The target is the large ribosomal subunit protein uL24 from Cyanobacteriota.

Target sequence: MAGRKSSTPTRHKMHVKTGDTVQVISGRDKGKVGEVIKTLPKSSKVVVKDVNIRTKHVKPQQEGESGQIQTFEAPIHSSNVMHYSEKEKVASRIGYQLTEDGRKVRVLKKTGEVID

Starting antibody Fv, with VH and VL each numbered sequentially: VH: QVQLQESGPGLVKPSQTLSLTCTVSAYSITGFDKWNWIRQHPGKGLEWIGYIGLGGRTYYNPSLKSRVTISRDTSKNQFSLKLSSVTAADTAVYYCARLGVRNYLDSWGQGTTLTVSS VL: DIQMTQSPSSLSASVGDRVTITCRASQNIKRFLAWYQQKPGKVPKPLIYSASRLHSGVPSRFSGSGSGTDFTLTISSLQPEDVATYFCHQVYGAPDTFGAGTKLELK

Predicted complex (target, then binder):
């Protein structure tokens, strides 16, 4: 059970890619829409812009200065997001279509939008 | 293979409703593609009007939204544009076009000229 | 709305010249950009999709590049039949928007 997250296979199927627009469908950020900044396949997590914001206190570097509060996007599990159409303002599952040259592309099932 | 053809009047009076129909042949309008209306004012660039797509869902240019209706008749394989309360500013060539799975307007009708004149 | 700023608005070039036309999007549109050619009196024709992929039958002297906000259409060696107005088109956000066009003429 050690190694690449020790409890899971070496590769997880990720239904989202970096750059995809997603909506959070569960948890404290439910309803938020954002772009996937990066994916973490070994843990099946994603980092989504402006989602799961956490704070940390940065100690002052000079005497007499105030400390600072910094924010960052912490990872969330990919099962908590769904692809989102900004054009039609709806979350959707994805499907696949073949182009005329045989390439497989991702489409939003609700809207028909091609996202690749 | 897919072919689109616009039809409708060439002349419309101010305040009337423009009605154009696009007939699609050799391809069904009921799939994932988006069926667009686009216009081009004399000597100007292209303006997207809107589309009808999967499930009959429509999306319109916000600048025209209050005056535009796009609809389809799947039994005739046609989709249509209605633009109400026209003025001289609506004088343009009107095109219908398909946005396919490759995300570009890959098939266009020949265009139909609409003149709004008293 | 996503604005597409196309430049130059017009240019003149000689047969055999390398021609470059640019479009800049007001926000990141990834690679969701197409180019069209419109000859005088004719309907626009597709040239490029997904920023850099050629539409079927388009001569190889045409190429596209870019992603994000900055995009380029290049004609490697201008031919007389390339006299046209060229438009970029973003298909990323609603409403769809086009560049104002670049009118290409022979010197």

All structures and binding changes described here are computed predictions, not laboratory measurements.

## VH lysine 34 to tryptophan

The first variant changes lysine 34 to tryptophan in CDR-H1. In the starting design, which serves as the baseline, this lysine lies at the fringe of contact with target Glu88, Thr111, Gly112 and Glu113.

The substitution is predicted to impair binding severely, and no reliable bound structure emerges. A likely explanation is that a flexible, positive side chain suits the space near these glutamates, whereas a rigid indole adds bulk and removes the complementary charge. The lysine is kept.

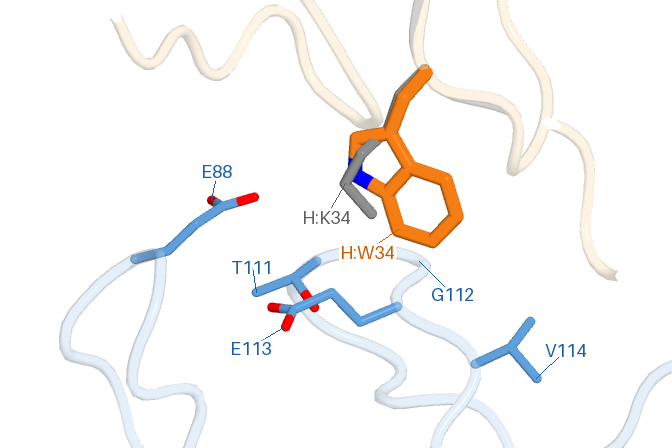
VH lysine 34 to tryptophan is overlaid on the baseline pose near Glu88 and Thr111 to Val114, with the old side chain in gray, the new one in orange and target residues in blue. Here and below, any dashes link polar atoms that lie close in one sampled model; the text follows the consensus of the predictions, so the two can differ.

## VL aspartate 96 to asparagine

VL Asp96, in CDR-L3, forms a salt bridge with Lys87 on a target loop. Changing aspartate 96 to asparagine preserves the size of the side chain while removing its charge.

This variant is expected to reduce affinity sharply, and its placement on the target is uncertain. An amide can still form hydrogen bonds but cannot offset the positive charge of a lysine, so lost electrostatic attraction is the probable cause. The baseline retains aspartate.

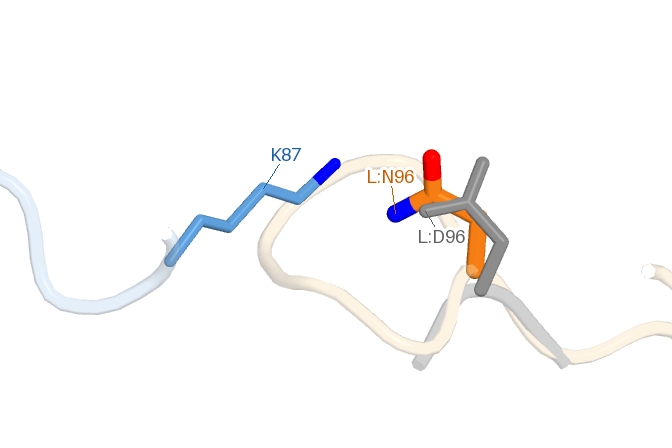
VL aspartate 96 to asparagine is overlaid on the baseline pose beside target Lys87.

## VH phenylalanine 32 to aspartate

In CDR-H1, VH Phe32 rests against target Gln97, on a strand, and Gly112, in a loop. The variant changes phenylalanine 32 to aspartate.

The change is predicted to be strongly deleterious, leaving no dependable model of the complex. Aspartate probably covers too little of this uncharged patch, and burying a carboxylate without a positive partner means paying to strip away its water with little in return. Phenylalanine stays.

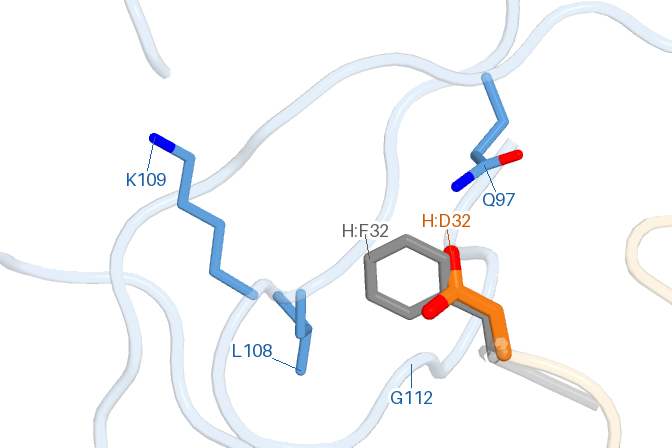
VH phenylalanine 32 to aspartate is overlaid on the baseline pose near target Gln97, Leu108, Lys109 and Gly112.

## VL phenylalanine 32 to arginine

The light chain has its own Phe32, in CDR-L1, which packs against Ile115 and Asp116 at the target's C terminus. Here the substitution is phenylalanine 32 to arginine.

Its effect on binding is predicted to be neutral. The arginine forms a salt bridge with target Glu113 and a hydrogen bond to the backbone of Val114, while VL Arg53 ceases to pack against target Arg103. The new polar interactions appear to repay the lost packing without exceeding it, so the baseline is unchanged.

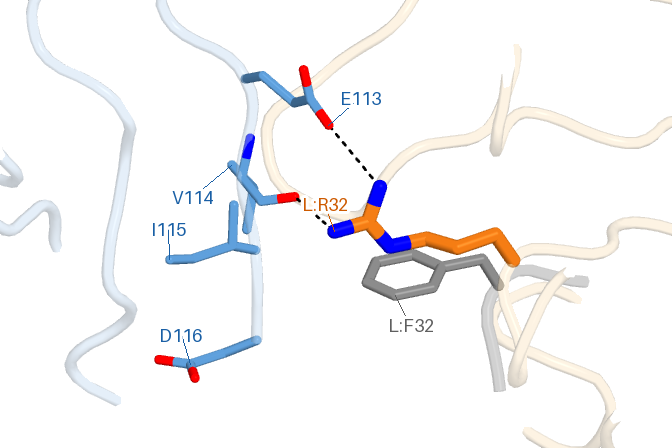
VL phenylalanine 32 to arginine is shown beside target residues Glu113 to Asp116.

## VL glycine 93 to asparagine

VL Gly93 sits in CDR-L3 and only grazes target Lys87. This variant changes glycine 93 to asparagine.

The substitution is predicted to impair binding, and the resulting complex is too uncertain for its contacts to be read. Glycine allows tight approaches and backbone angles that other residues find difficult. A side chain here may therefore crowd the target or distort the loop that also presents VL Ala94 and Asp96 to Lys87. Glycine is retained.

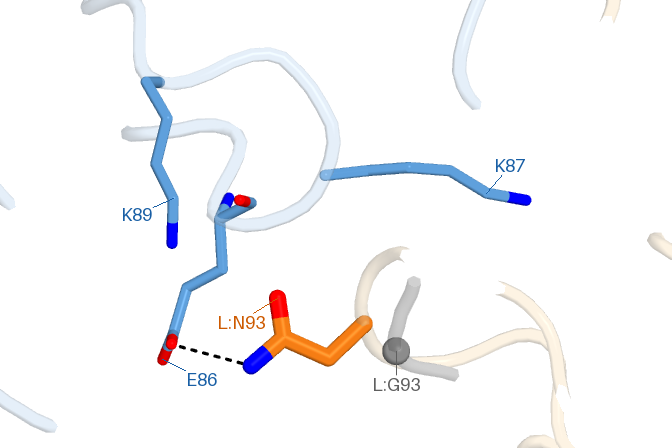
VL glycine 93 to asparagine is shown near target Glu86, Lys87 and Lys89.

## VL valine 91 to isoleucine

Also in CDR-L3, VL Val91 hydrogen bonds to target Lys87 through its own backbone. The substitution of valine 91 to isoleucine lengthens one branch of the side chain by a carbon.

This change is expected to enhance affinity, and the variant becomes the baseline. Yet the isoleucine makes only slight contact with Lys87, and the backbone hydrogen bond is absent from this model. The contacts do not explain the gain, although a subtle adjustment of the loop is possible.

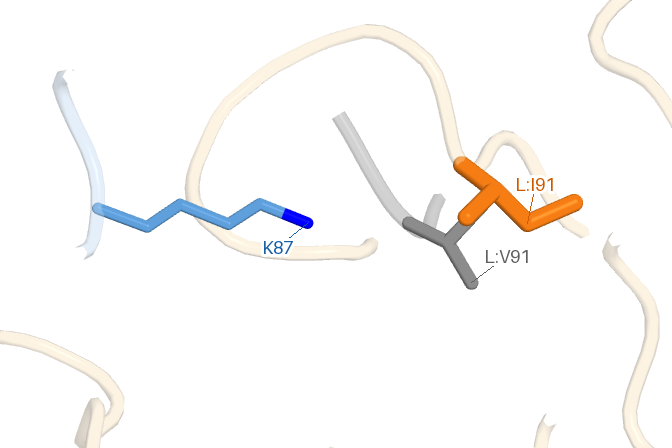
VL valine 91 to isoleucine is shown next to target Lys87.

## VH valine 101 to leucine

VH Val101, in CDR-H3, lies against Gln97 and Thr99 on a target strand. The variant changes valine 101 to leucine on the baseline carrying VL Ile91.

The substitution is predicted to improve binding and is carried forward. Leucine keeps the contact with Gln97 and reaches target Val114 in place of Thr99, while the neighboring VH Arg102 loses its packing against target Glu100. Because leucine branches farther from the backbone, it can extend to a nonpolar partner that valine misses. The added hydrophobic burial plausibly outweighs the contacts given up.

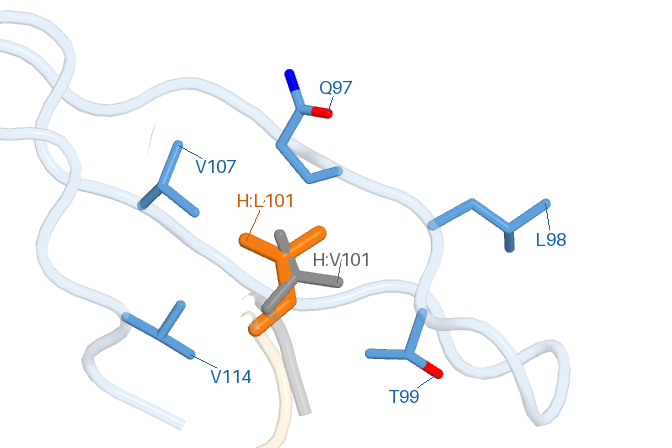
VH valine 101 to leucine is shown among target Gln97, Leu98, Thr99, Val107 and Val114.

## VH tyrosine 59 to leucine

In the current baseline, VH Tyr59 of CDR-H2 packs against target Lys87. Its hydrogen bond to the backbone of target Glu88, present in the starting design, is no longer seen. The next substitution is tyrosine 59 to leucine.

The change is predicted to be beneficial, so Leu59 joins VH Leu101 and VL Ile91 in the baseline. Leucine still packs on Lys87, and VH Leu101 gains contact with target Thr99. Meanwhile, VH Lys34 stops packing against target Glu113, and VH Arg57 against Glu88 and Val90. An aliphatic side chain seems sufficient to cover the hydrocarbon stem of Lys87, and its smaller size may let the interface settle differently.

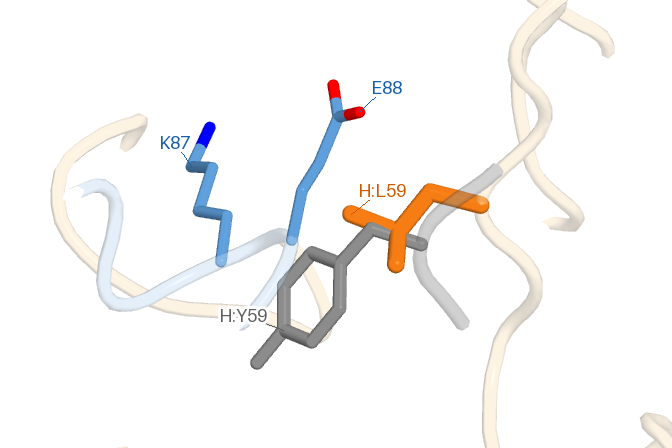
VH tyrosine 59 to leucine is shown beside target Lys87 and Glu88.

## VH phenylalanine 32 to leucine

VH Phe32 now touches target Val107 as well as Gln97 and Gly112. Changing phenylalanine 32 to leucine replaces its ring with a branched aliphatic group.

Affinity is expected to stay about the same. Leucine covers the same target residues, which suggests that aromaticity is dispensable here. Elsewhere, VH Arg102 gains packing with target Asp101, but the salt bridge from VH Arg98 to target Glu100 disappears, along with packing of VH Leu54 on Gly112 and VH Leu101 on Thr99. With no net gain, the baseline keeps phenylalanine.

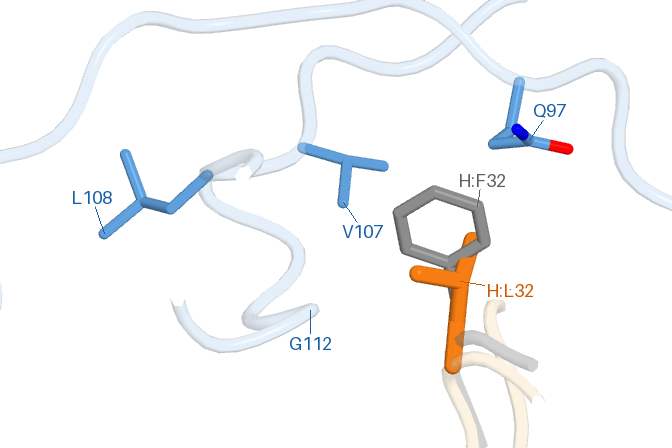
VH phenylalanine 32 to leucine is shown against target Gln97, Val107, Leu108 and Gly112.

## VL isoleucine 91 to glutamine

In the present baseline, the backbone of VL Ile91 forms the hydrogen bond to target Lys87 seen earlier with valine. This variant changes isoleucine 91 to glutamine.

The substitution is predicted to be neutral and is not adopted. Glutamine preserves the backbone bond and adds a side-chain hydrogen bond to Lys87, but VL Asp96 loses its salt bridge to that lysine. The amide and the carboxylate may compete for the same amino group, so that one interaction merely replaces another.

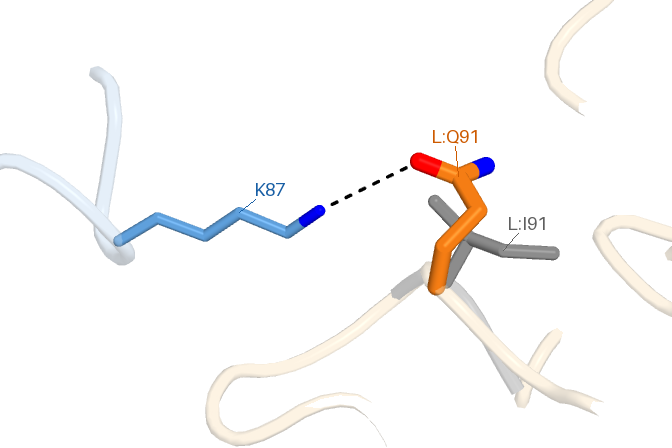
VL isoleucine 91 to glutamine is shown next to target Lys87.

## VH phenylalanine 32 to histidine

The substitution of phenylalanine 32 to histidine places a smaller, more polar ring where VH Phe32 meets target Gln97, Val107 and Gly112.

Predicted binding is essentially unchanged, and so is the baseline. Histidine packs against the same residues. Unlike aspartate, it offers a broad, flat face and can remain uncharged, which probably explains why its polarity is tolerated.

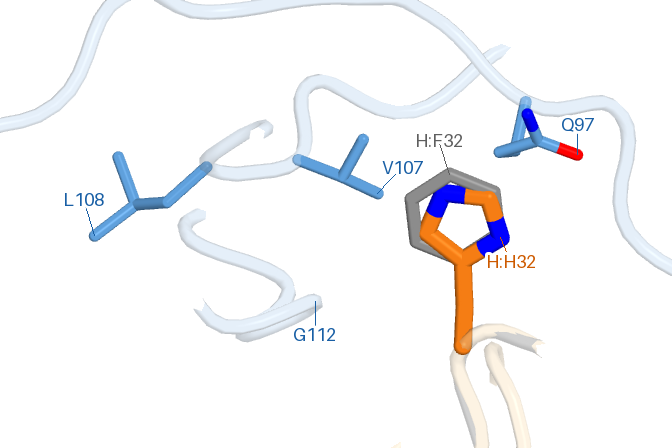
VH phenylalanine 32 to histidine is shown against target Gln97, Val107, Leu108 and Gly112.

## VH phenylalanine 32 to tyrosine

Changing phenylalanine 32 to tyrosine adds a hydroxyl to the VH ring that covers target Gln97, Val107 and Gly112.

This variant is predicted to be neutral, and phenylalanine remains. The packing is preserved, and the hydroxyl finds no hydrogen-bond partner on the target. Taken together, the substitutions at this position suggest that the patch needs a reasonably large, uncharged side chain but is permissive about its shape.

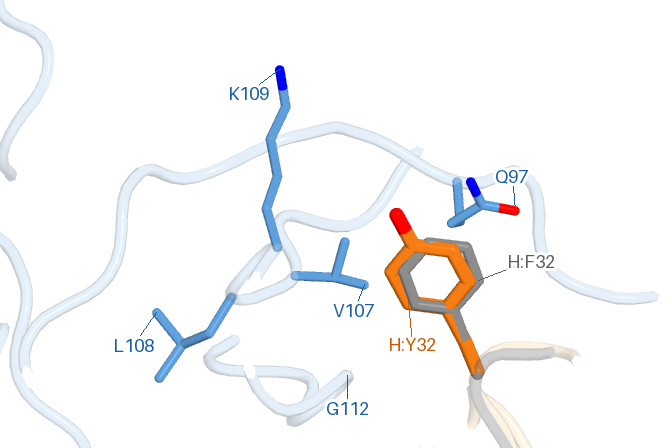
VH phenylalanine 32 to tyrosine is shown near target Gln97, Val107, Leu108, Lys109 and Gly112.

## VL tyrosine 49 to phenylalanine

VL Tyr49 is a framework residue in marginal contact with target Asp101 and Arg103. The substitution of tyrosine 49 to phenylalanine removes its hydroxyl.

No appreciable change in affinity is expected. Phenylalanine only brushes Asp101, and VH Arg102 gains a salt bridge with that aspartate. The hydroxyl evidently contributes little, and the new ion pair may be too exposed to water to add much. The baseline keeps tyrosine.

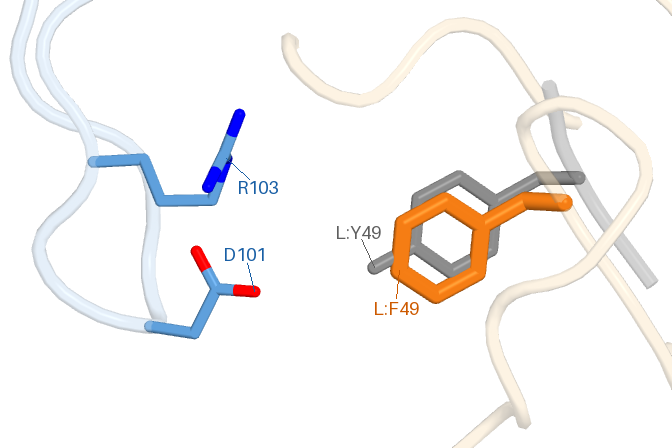
VL tyrosine 49 to phenylalanine is shown near target Asp101 and Arg103.

## VL phenylalanine 32 to tryptophan

In this baseline, VL Phe32 packs only against target Asp116. The variant enlarges the ring by changing phenylalanine 32 to tryptophan.

The effect is predicted to be neutral, so the substitution is set aside. Tryptophan reaches Ile115 as well as Asp116. Since arginine also makes little difference here, this terminal segment of the target seems to accept varied large side chains without rewarding extra contact.

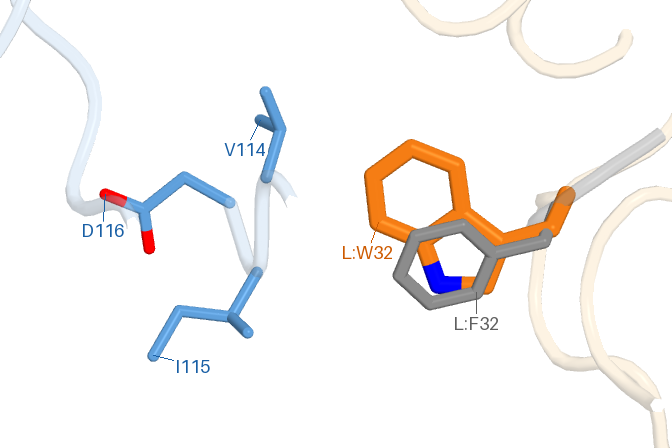
VL phenylalanine 32 to tryptophan is shown beside target Val114, Ile115 and Asp116.

## VH leucine 54 to isoleucine

VH Leu54, in CDR-H2, lies against the target loop at Thr111 and Gly112. Changing leucine 54 to isoleucine moves the branch point closer to the backbone.

Binding is predicted to remain much as it was, and leucine is retained. Isoleucine holds the contact with Thr111 but loses that with Gly112, suggesting that nonpolar cover of the threonine matters more than the precise branching.

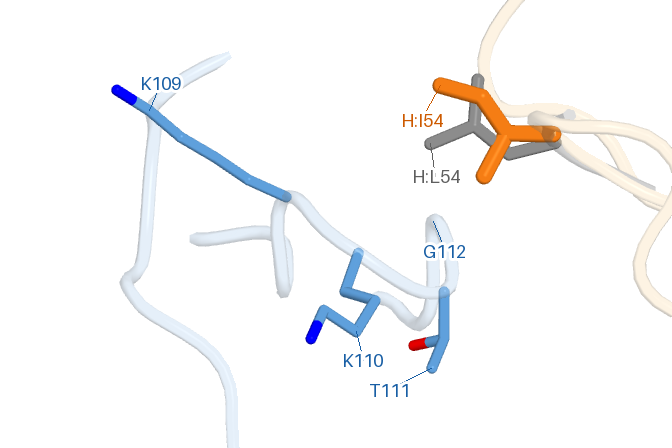
VH leucine 54 to isoleucine is shown beside target residues Lys109 to Gly112.

## The resulting design and the target's preferences

The best design combines VL valine 91 to isoleucine, VH valine 101 to leucine and VH tyrosine 59 to leucine. It is predicted to bind far better than the starting design, and its interface is modelled with confidence.

Final sequence: VH: QVQLQESGPGLVKPSQTLSLTCTVSAYSITGFDKWNWIRQHPGKGLEWIGYIGLGGRTLYNPSLKSRVTISRDTSKNQFSLKLSSVTAADTAVYYCARLGLRNYLDSWGQGTTLTVSS VL: DIQMTQSPSSLSASVGDRVTITCRASQNIKRFLAWYQQKPGKVPKPLIYSASRLHSGVPSRFSGSGSGTDFTLTISSLQPEDVATYFCHQIYGAPDTFGAGTKLELK

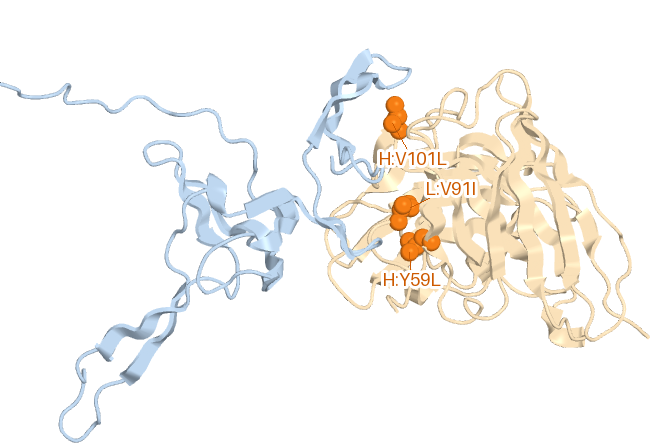
The final complex is shown with the target in pale blue, the binder in pale orange and the side chains that differ from the start as orange spheres.

The predictions favor complementary charges around target Lys87 and Glu88. Lys87 is best served by an acid at VL 96, leucine at VH 59 and a CDR-L3 that keeps Gly93, with isoleucine or glutamine at VL 91. Glu88 pairs with VH Lys34, which forms a salt bridge in the final model, and with VH Arg57 and Tyr51. Target Glu100 likewise pairs with VH Arg98 and Arg102.

On the uncharged surface, the predictions favor leucine at VH 101 to span target Gln97, Thr99 and Val114, a sizable neutral residue at VH 32, and a branched hydrophobic residue at VH 54 against Thr111. They disfavor tryptophan at VH 34, aspartate at VH 32, and asparagine at VL 93 or VL 96. Added contacts at the target's C terminus or at Asp101 bring no predicted gain, whereas modest aliphatic substitutions within the existing interface account for the predicted improvement.